Engineer: The target is a tRNA/rRNA methyltransferase SpoU type domain-containing protein from Flavobacteriaceae.

Target sequence: MSEQLHHHHNRFVKNQFPITLICDRVNSPANIGSIFRIADSFGIEQIYFCGEDITVVSKRMQRTARATHEIIPYHQTEDVVRTVQQFKSDGYTILALEITDTSIAVADYKPSLQEKIALVIGEENFGVSNEVLTIAKHSVHINMYGNNSSMNVATATGVALYEITKQIFNSKK

Starting minibinder: PRTGPYTAEDEEALQREMRDDAEFSRELTAYAEELVSALRQYGELHGDPEYDRMATHLERMHDREIAEFKAARARQYAAKRQ

Predicted complex (target, then binder):
């Protein structure tokens, strides 16, 4: 039985957004598994896992892995800075998901119709590498209630991707 | 594949694997619940009911994924004991 979403929820099943996730040293099996599910759910193009000694498909994940035709494309590289620079040279807008003194709320970011986005997310403890932050066009953050400032990286990615894809989808009207 | 009789050591290894699967399921569920909660809170903050609909969709997908994982692992456990 196929799970097809109609109307507003179908935007992710029928539409693939021009968004790539770039993961800066994300290595937890639970976070990686959540990132794959989020990426599939929000219809992004692909994922890059960057860093030394990253194990993307752990034994734990192999036991939960979907069939290969259901897995969103992913790549593994060691050098996040070079990866981000390559995407920038290929015409991608580099956004970093990080709270900084100059970051803007993701709700206030207004993507253009033709914009291709590389969204960089960071390691659970150290965040996005400083070198990547200097390359990024913007750092974006999520405004939430209360003391949710230490939101898990996969959760923050889910909220950010939903907001960005909503804005892209709505701008087509 | 197993070439000899099923031993007490084989059962102990399987029990460790079952405990690891349970721990992993709990970790994945905690992340899914956090995401679902965050989407609902964000949607409430911005007055947008579409976030609640997406949160419900993700909750259902998570429940299905966990049920499928548990069913698949149960079959593999049974096969190892055979």
């Amino acid at each position: 039985m196929s799970e097809q979403l109609h109307h507003h929820h179908n935007r992710f099943v029928k539409n693939q957004f021009p968004i790539t996730l770039i993961c800066d040293r994300v290595n937890s099996p639970a976070n990686i598994g959540s990132i794959f599910r989020i990426a599939d759910s929000f219809g992004i193009e692909q994922i890059y896992f960057c860093g030394e000694d990253i194990t993307v498909v752990s034994k734990r994940m192999q036991r939960t892995a979907r069939a290969t035709h259901e897995i969103i494309p992913y790549h593994q590289t060691e050098d996040v800075v070079r990866t981000v620079q390559q995407f920038k040279s290929d015409g991608y807008t580099i956004l970093a998901l990080e709270i900084t003194d100059t970051s803007i709320a993701v709700a206030d970011y207004k993507p253009s119709l033709q914009e291709k986005i590389a969204l960089v997310i960071g390691e659970e403890n150290f965040g996005v590498s400083n070198e990547v932050l200097t390359i990024a066009k913007h750092s974006v953050h999520i405004n939430m209630y209360g003391n949710n400032s230490s939101m898990n990286v996969a959760t923050a990615t889910g909220v950010a991707l939903y907001e960005i894809t909503k804005q892209i989808f709505n701008s087509k009207k | 594949p197993r070439t000899g009789p099923y031993t007490a050591e084989d059962e102990e290894a399987l029990q460790r694997e079952m405990r690891d699967d349970a721990e992993f399921s709990r970790e994945l569920t905690a992340y899914a619940e956090e995401l679902v909660s965050a989407l609902r809170q964000y949607g409430e903050l911005h007055g947008d009911p579409e976030y609640d609909r997406m949160a419900t969709h993700l909750e259902r997908m998570h429940d299905r994924e966990i049920a499928e994982f548990k069913a698949a692992r149960a079959r593999q456990y049974a096969a190892k004991r055979q």

Analyst: All structures and binding effects here are computed predictions, with no experimental measurements behind them.

Engineer: What do the binder mutations E17H and E23D do?

Analyst: That candidate scores below the start, which remains the baseline. Binder E23 forms a salt bridge with target R60, which the shorter aspartate apparently cannot reach. Position 17 also loses a marginal contact with target R63.

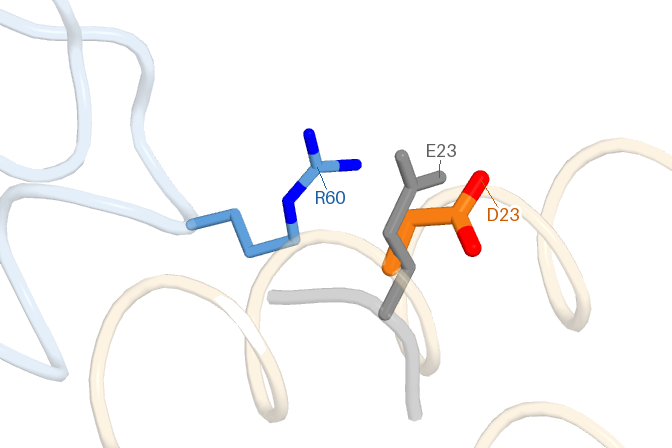
E23D beside target R60, with the old side chain gray, the new one orange and target residues blue. Dashes in these pictures mark polar contacts in a single prediction; the text counts only contacts that most of the models share.

Engineer: What about R53V with L58I, in the second helix?

Analyst: The pair is computed to be strongly unfavorable. Valine gains packing against target H8 and F12, while isoleucine, like leucine, only grazes the target. However, the binder shifts and loses contacts with target R60 and P29, which may outweigh the gain.

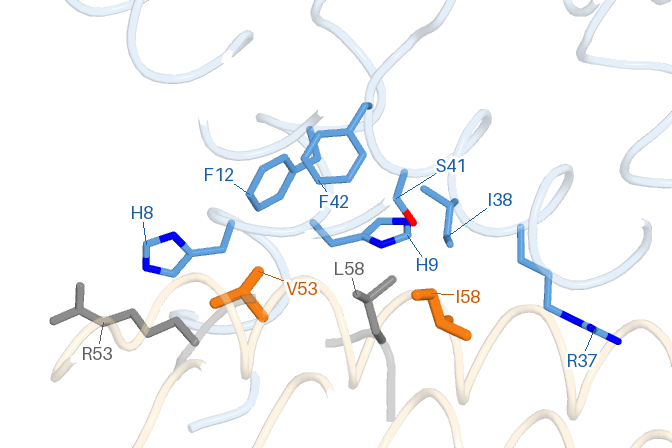
L58I and R53V among target H8, F12, R37, I38, S41 and F42.

Engineer: And E34Q with F69Y?

Analyst: They score about level with the baseline, so neither is kept. Glutamine preserves the hydrogen bond to target N152's backbone and adds one to T155, suggesting that the negative charge is dispensable. Tyrosine rests against target R63 and T64 as phenylalanine does.

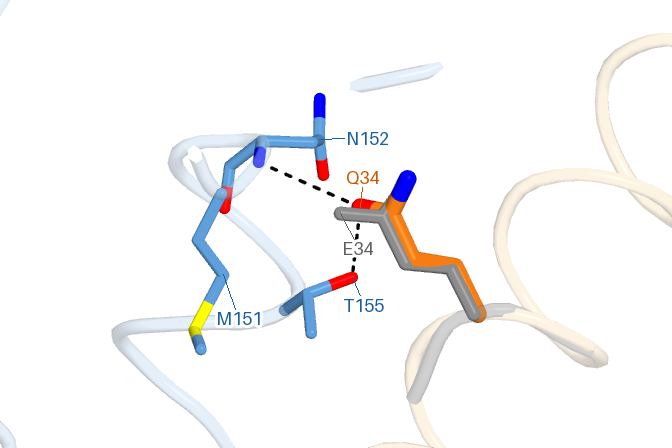
E34Q with target M151, N152 and T155.

Engineer: How do Y42S and R53T fare?

Analyst: By the model, this candidate is far less likely to bind, and it has no reliable placement. Binder Y42 lies against target I142, M144, V159 and E163, a largely hydrophobic patch that serine is probably too small to cover. Binder R53 has no stable contact, though its replacement could also contribute.

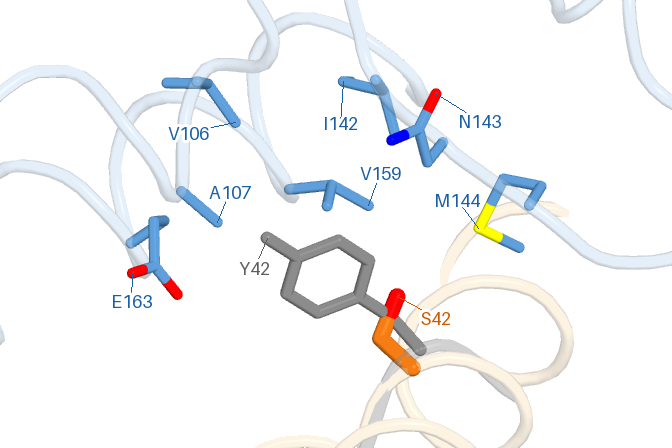
Y42S overlaid on the baseline pose, near target I142, M144, V159 and E163.

Engineer: What happens with F24A and E34N?

Analyst: They are predicted to destabilize the complex. Alanine gives up the ring's packing against target P29, A30, R60 and T64, meeting R63 instead as the binder shifts. Asparagine loses the hydrogen bond to target N152's backbone, perhaps because it is shorter than both glutamate and glutamine.

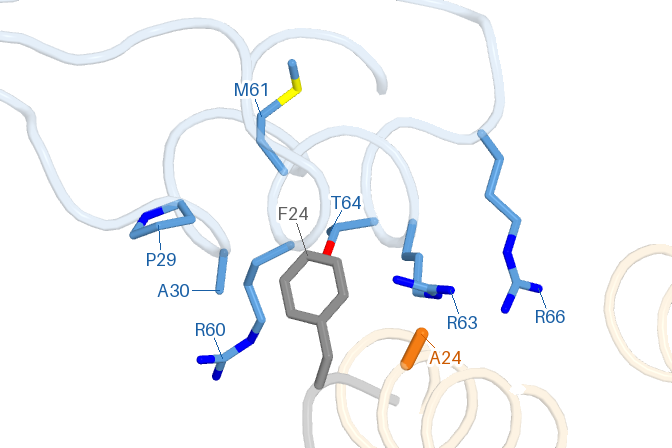
F24A with target P29, A30, R60, R63 and T64.

Engineer: How about E65F and F69S, a helical turn apart?

Analyst: This candidate scores above the baseline and replaces it. Position 65 trades a salt bridge with target R37 for packing against R37, T64 and A65. Serine 69 gives up contact with target R63, keeps T64 and hydrogen-bonds to A65's backbone. A ring may sit well along the flat end of target R37, but either mutation could supply the benefit.

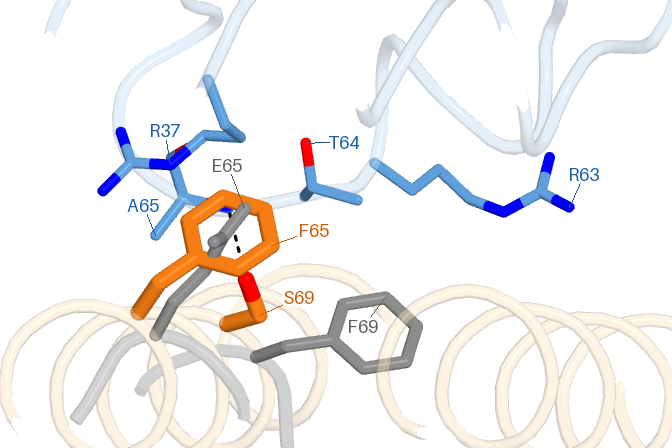
E65F and F69S beside target R37, R63, T64 and A65.

Engineer: On that baseline, what do D20E and F24Y do?

Analyst: They are computed to be favorable, and both carry forward. Tyrosine keeps the ring's contacts with target P29, A30, R60, M61 and T64, while glutamate loses the aspartate's salt bridges to R60 and R63. Elsewhere, binder Q76 gains a hydrogen bond to target R63's backbone, but the contacts do not clearly explain the improvement.

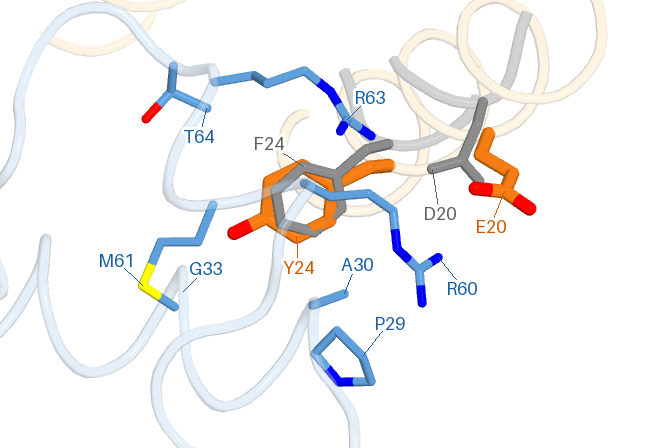
F24Y and D20E among target P29, A30, R60, M61, R63 and T64.

Engineer: What about D21P with E27D?

Analyst: The candidate scores far below the baseline, with no dependable bound arrangement. In the baseline, binder D21 forms a salt bridge with target R63, and binder E27 touches target A30. Proline removes the charge at 21 and probably disturbs the first helix, since it cannot donate a backbone hydrogen bond.

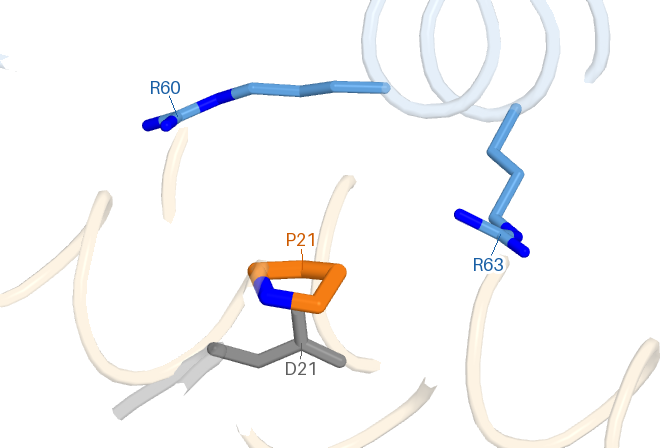
D21P near target R60 and R63.

Engineer: And two tryptophans, D21W and F65W?

Analyst: Together they are predicted to destabilize the complex greatly. Tryptophan 21 loses the salt bridge to target R63 and only brushes R60 and T64. Tryptophan 65 retains packing against target R37 and T64 and adds a hydrogen bond to R66's backbone, so position 21 seems the likelier cause.

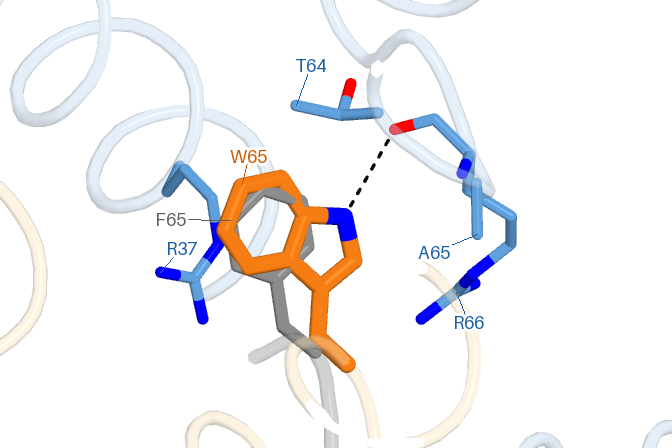
F65W with target R37, T64, A65 and R66.

Engineer: How do H57F and S69T compare?

Analyst: Their computed effect is about neutral, and the baseline stands. Threonine keeps serine's contact with target T64 and its hydrogen bond to A65's backbone, consistent with their shared hydroxyl. Position 57 exchanges target F12 for L5 as its packing partner.

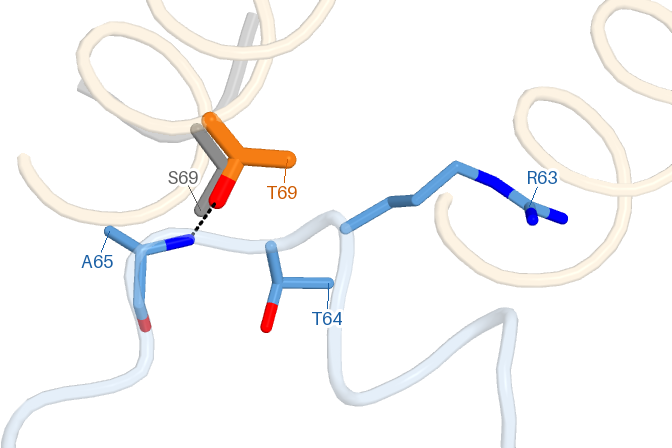
S69T beside target R63, T64 and A65.

Engineer: What comes of E34K with E68T?

Analyst: Binding becomes much less likely, by the model, and no convincing pose emerges. Binder E34 hydrogen-bonds to target T155, whereas binder E68 hardly reaches target A65. Lysine's side chain cannot accept a hydrogen bond as glutamate or glutamine can, which may explain the drop.

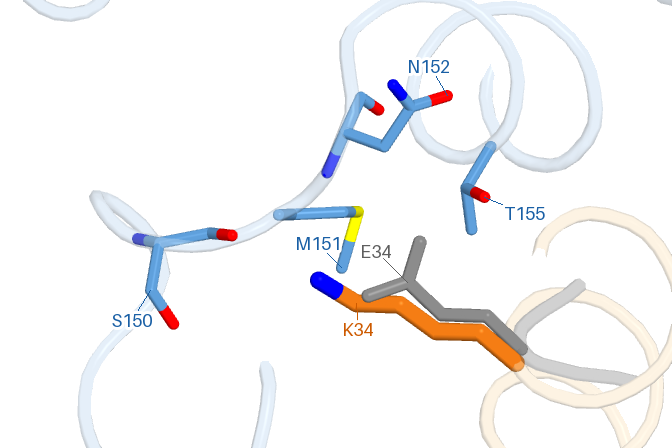
E34K overlaid on the baseline pose, near target N152 and T155.

Engineer: And L35V with D48E?

Analyst: They score far below the baseline. Leucine 35 fits against target I38, T155 and G158, but valine reaches only T155, and the binder shifts. Glutamate 48, in the binder's loop, preserves the salt bridge to target K166, so lost hydrophobic packing is the more plausible explanation.

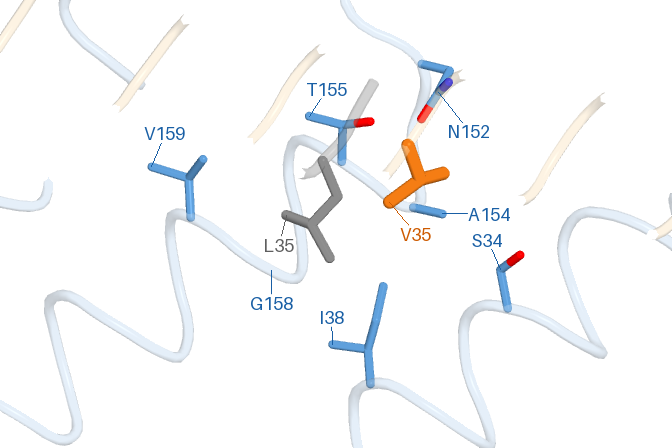
L35V among target I38, T155 and G158.

Engineer: What do Y24L and F65L do?

Analyst: The pair is computed to be unfavorable. Leucine 24 keeps most of tyrosine's partners but loses target M61, and leucine 65 keeps target R37 but loses T64. Rings probably suit these surfaces better, although the two effects cannot be separated.

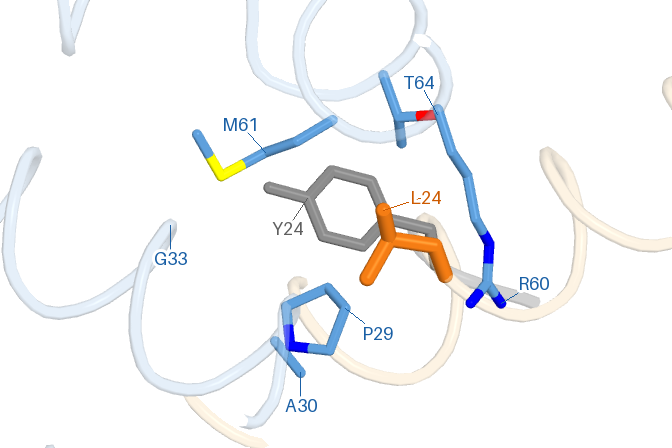
Y24L with target P29, A30, R60, M61 and T64.

Engineer: How about D21K and D48K?

Analyst: They are predicted to destabilize the complex severely, leaving its geometry uncertain. In the baseline, these aspartates pair with target R63 and K166, respectively. Lysines would put positive charge beside positive charge at both sites, presumably turning attraction into repulsion.

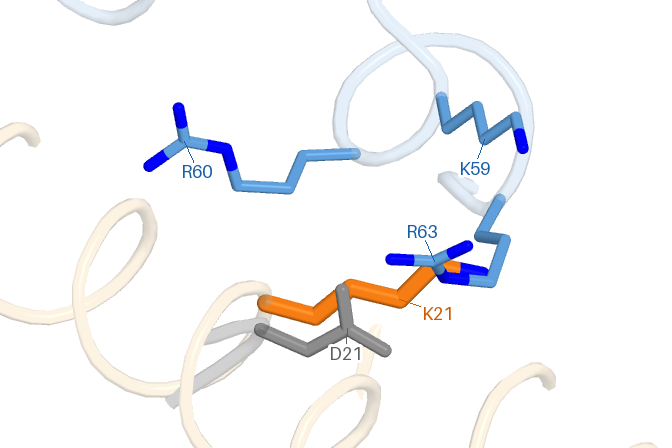
D21K overlaid on the baseline pose, near target K59, R60 and R63.

Engineer: What happens with F65H and Q76M?

Analyst: By the model, this candidate is about as likely to bind as the baseline, which stays. Histidine loses target T64 but still lies against R37 and adds a hydrogen bond to it. Methionine keeps glutamine's packing against target R63 without the hydrogen bond to its backbone. The gains and losses may cancel.

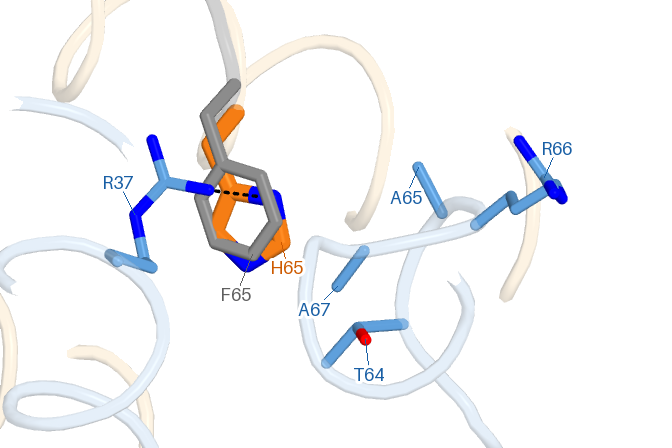
F65H beside target R37, T64 and A65.

Engineer: And L39D with Y51K?

Analyst: That combination is computed to be highly unfavorable, and the binder cannot be placed with confidence. Binder L39 contacts target V159 and Y162, where burying an aspartate is probably costly. Binder Y51 lies against target Y162 and K166 and hydrogen-bonds to E163, and a lysine there might be repelled by K166.

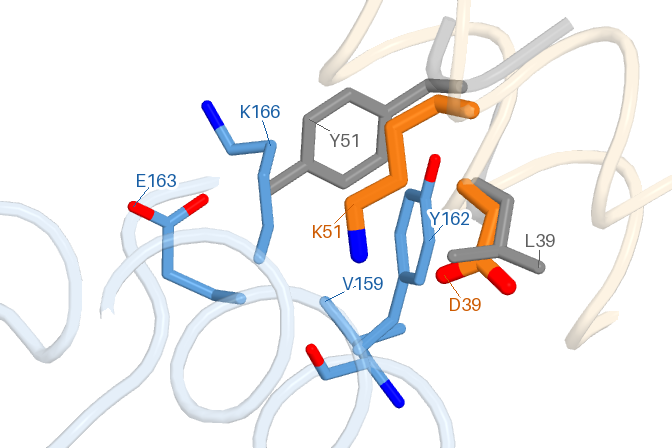
Y51K and L39D overlaid on the baseline pose, near target V159, Y162, E163 and K166.

Engineer: How does D21K fare when paired with Q76F?

Analyst: This candidate scores far below the baseline and has no trustworthy bound structure. In the baseline, both positions lie against target R63, with binder D21 forming a salt bridge and binder Q76 hydrogen-bonding to its backbone. The candidate with methionine at 76 scores level without that hydrogen bond, so repulsion between lysine 21 and target R63 seems the likelier cause, though phenylalanine's bulk could contribute.

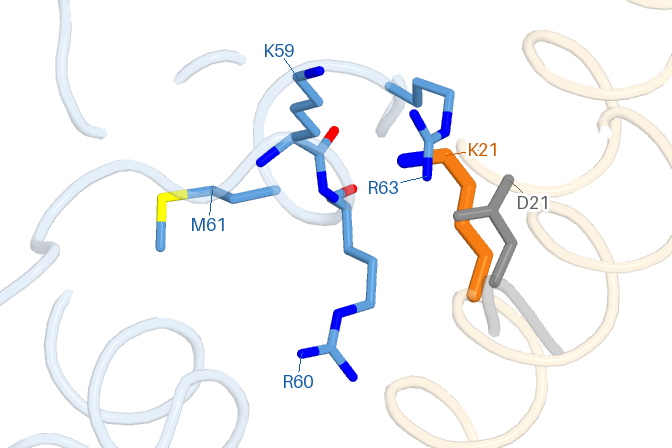
D21K overlaid on the baseline pose, near target K59, R60, M61 and R63.

Engineer: What about Y31N with Y51A?

Analyst: They are predicted to stabilize the complex, and both are kept. Binder position 31 trades tyrosine's packing against target A30, N31 and N152 for hydrogen bonds to target N31 and S34, polar partners that may suit a small amide. Alanine 51 still touches target Y162 and bonds to it through its own backbone, while binder Y42 takes over hydrogen bonding to target E163. Neither mutation can be credited alone.

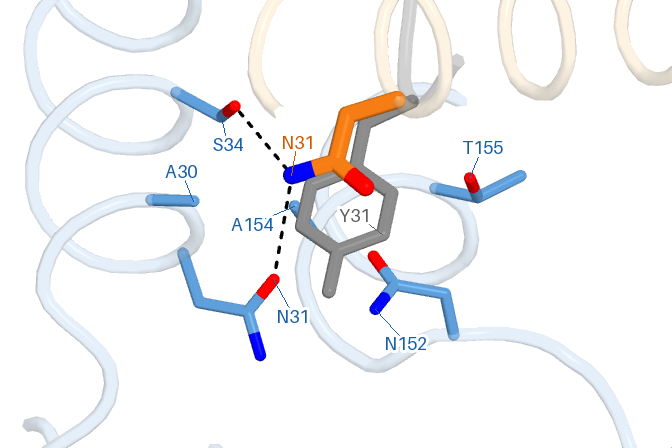
Y31N among target A30, N31, S34 and N152.

Engineer: Which candidate is best overall?

Analyst: This last one, which carries D20E, F24Y, Y31N, Y51A, E65F and F69S. It scores far above the start, and its interface is predicted with confidence.

Final sequence: PRTGPYTAEDEEALQREMREDAEYSRELTANAEELVSALRQYGELHGDPEADRMATHLERMHDRFIAESKAARARQYAAKRQ

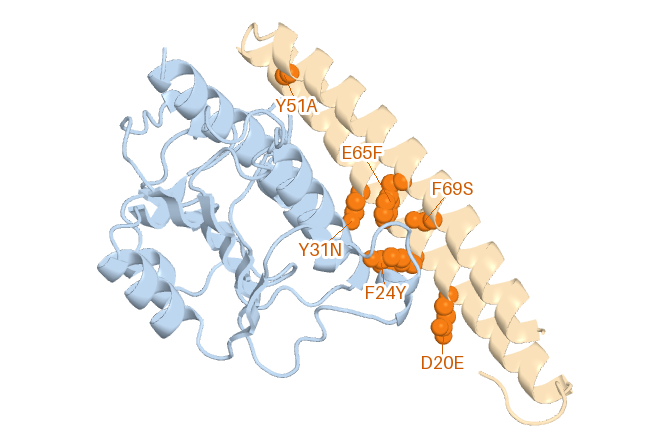
The final complex, with the target pale blue, the binder pale orange and side chains that differ from the start as orange spheres.

Engineer: So what does this target want from a binder?

Analyst: The mutations come in pairs, so preferences at single positions are inferences. On the binder's first helix, the predictions favor aspartate at 21 facing target R63, and an aromatic ring at 24 against target P29, A30 and M61. They also favor asparagine at 31 for target N31 and S34, and glutamate or glutamine at 34 for target N152 and T155. Binder L35, L39 and Y42 supply hydrophobic bulk across target I38, M144, V159 and Y162.

In the loop, binder D48 pairs with target K166. On the second helix, alanine suffices at 51, and the predictions favor a ring at 65 against target R37, together with a small hydroxyl side chain at 69 for target A65's backbone.

They disfavor lysine opposite the target's basic residues or at 34, proline or tryptophan at 21, aspartate at 39, and smaller side chains at 24, 35 or 42.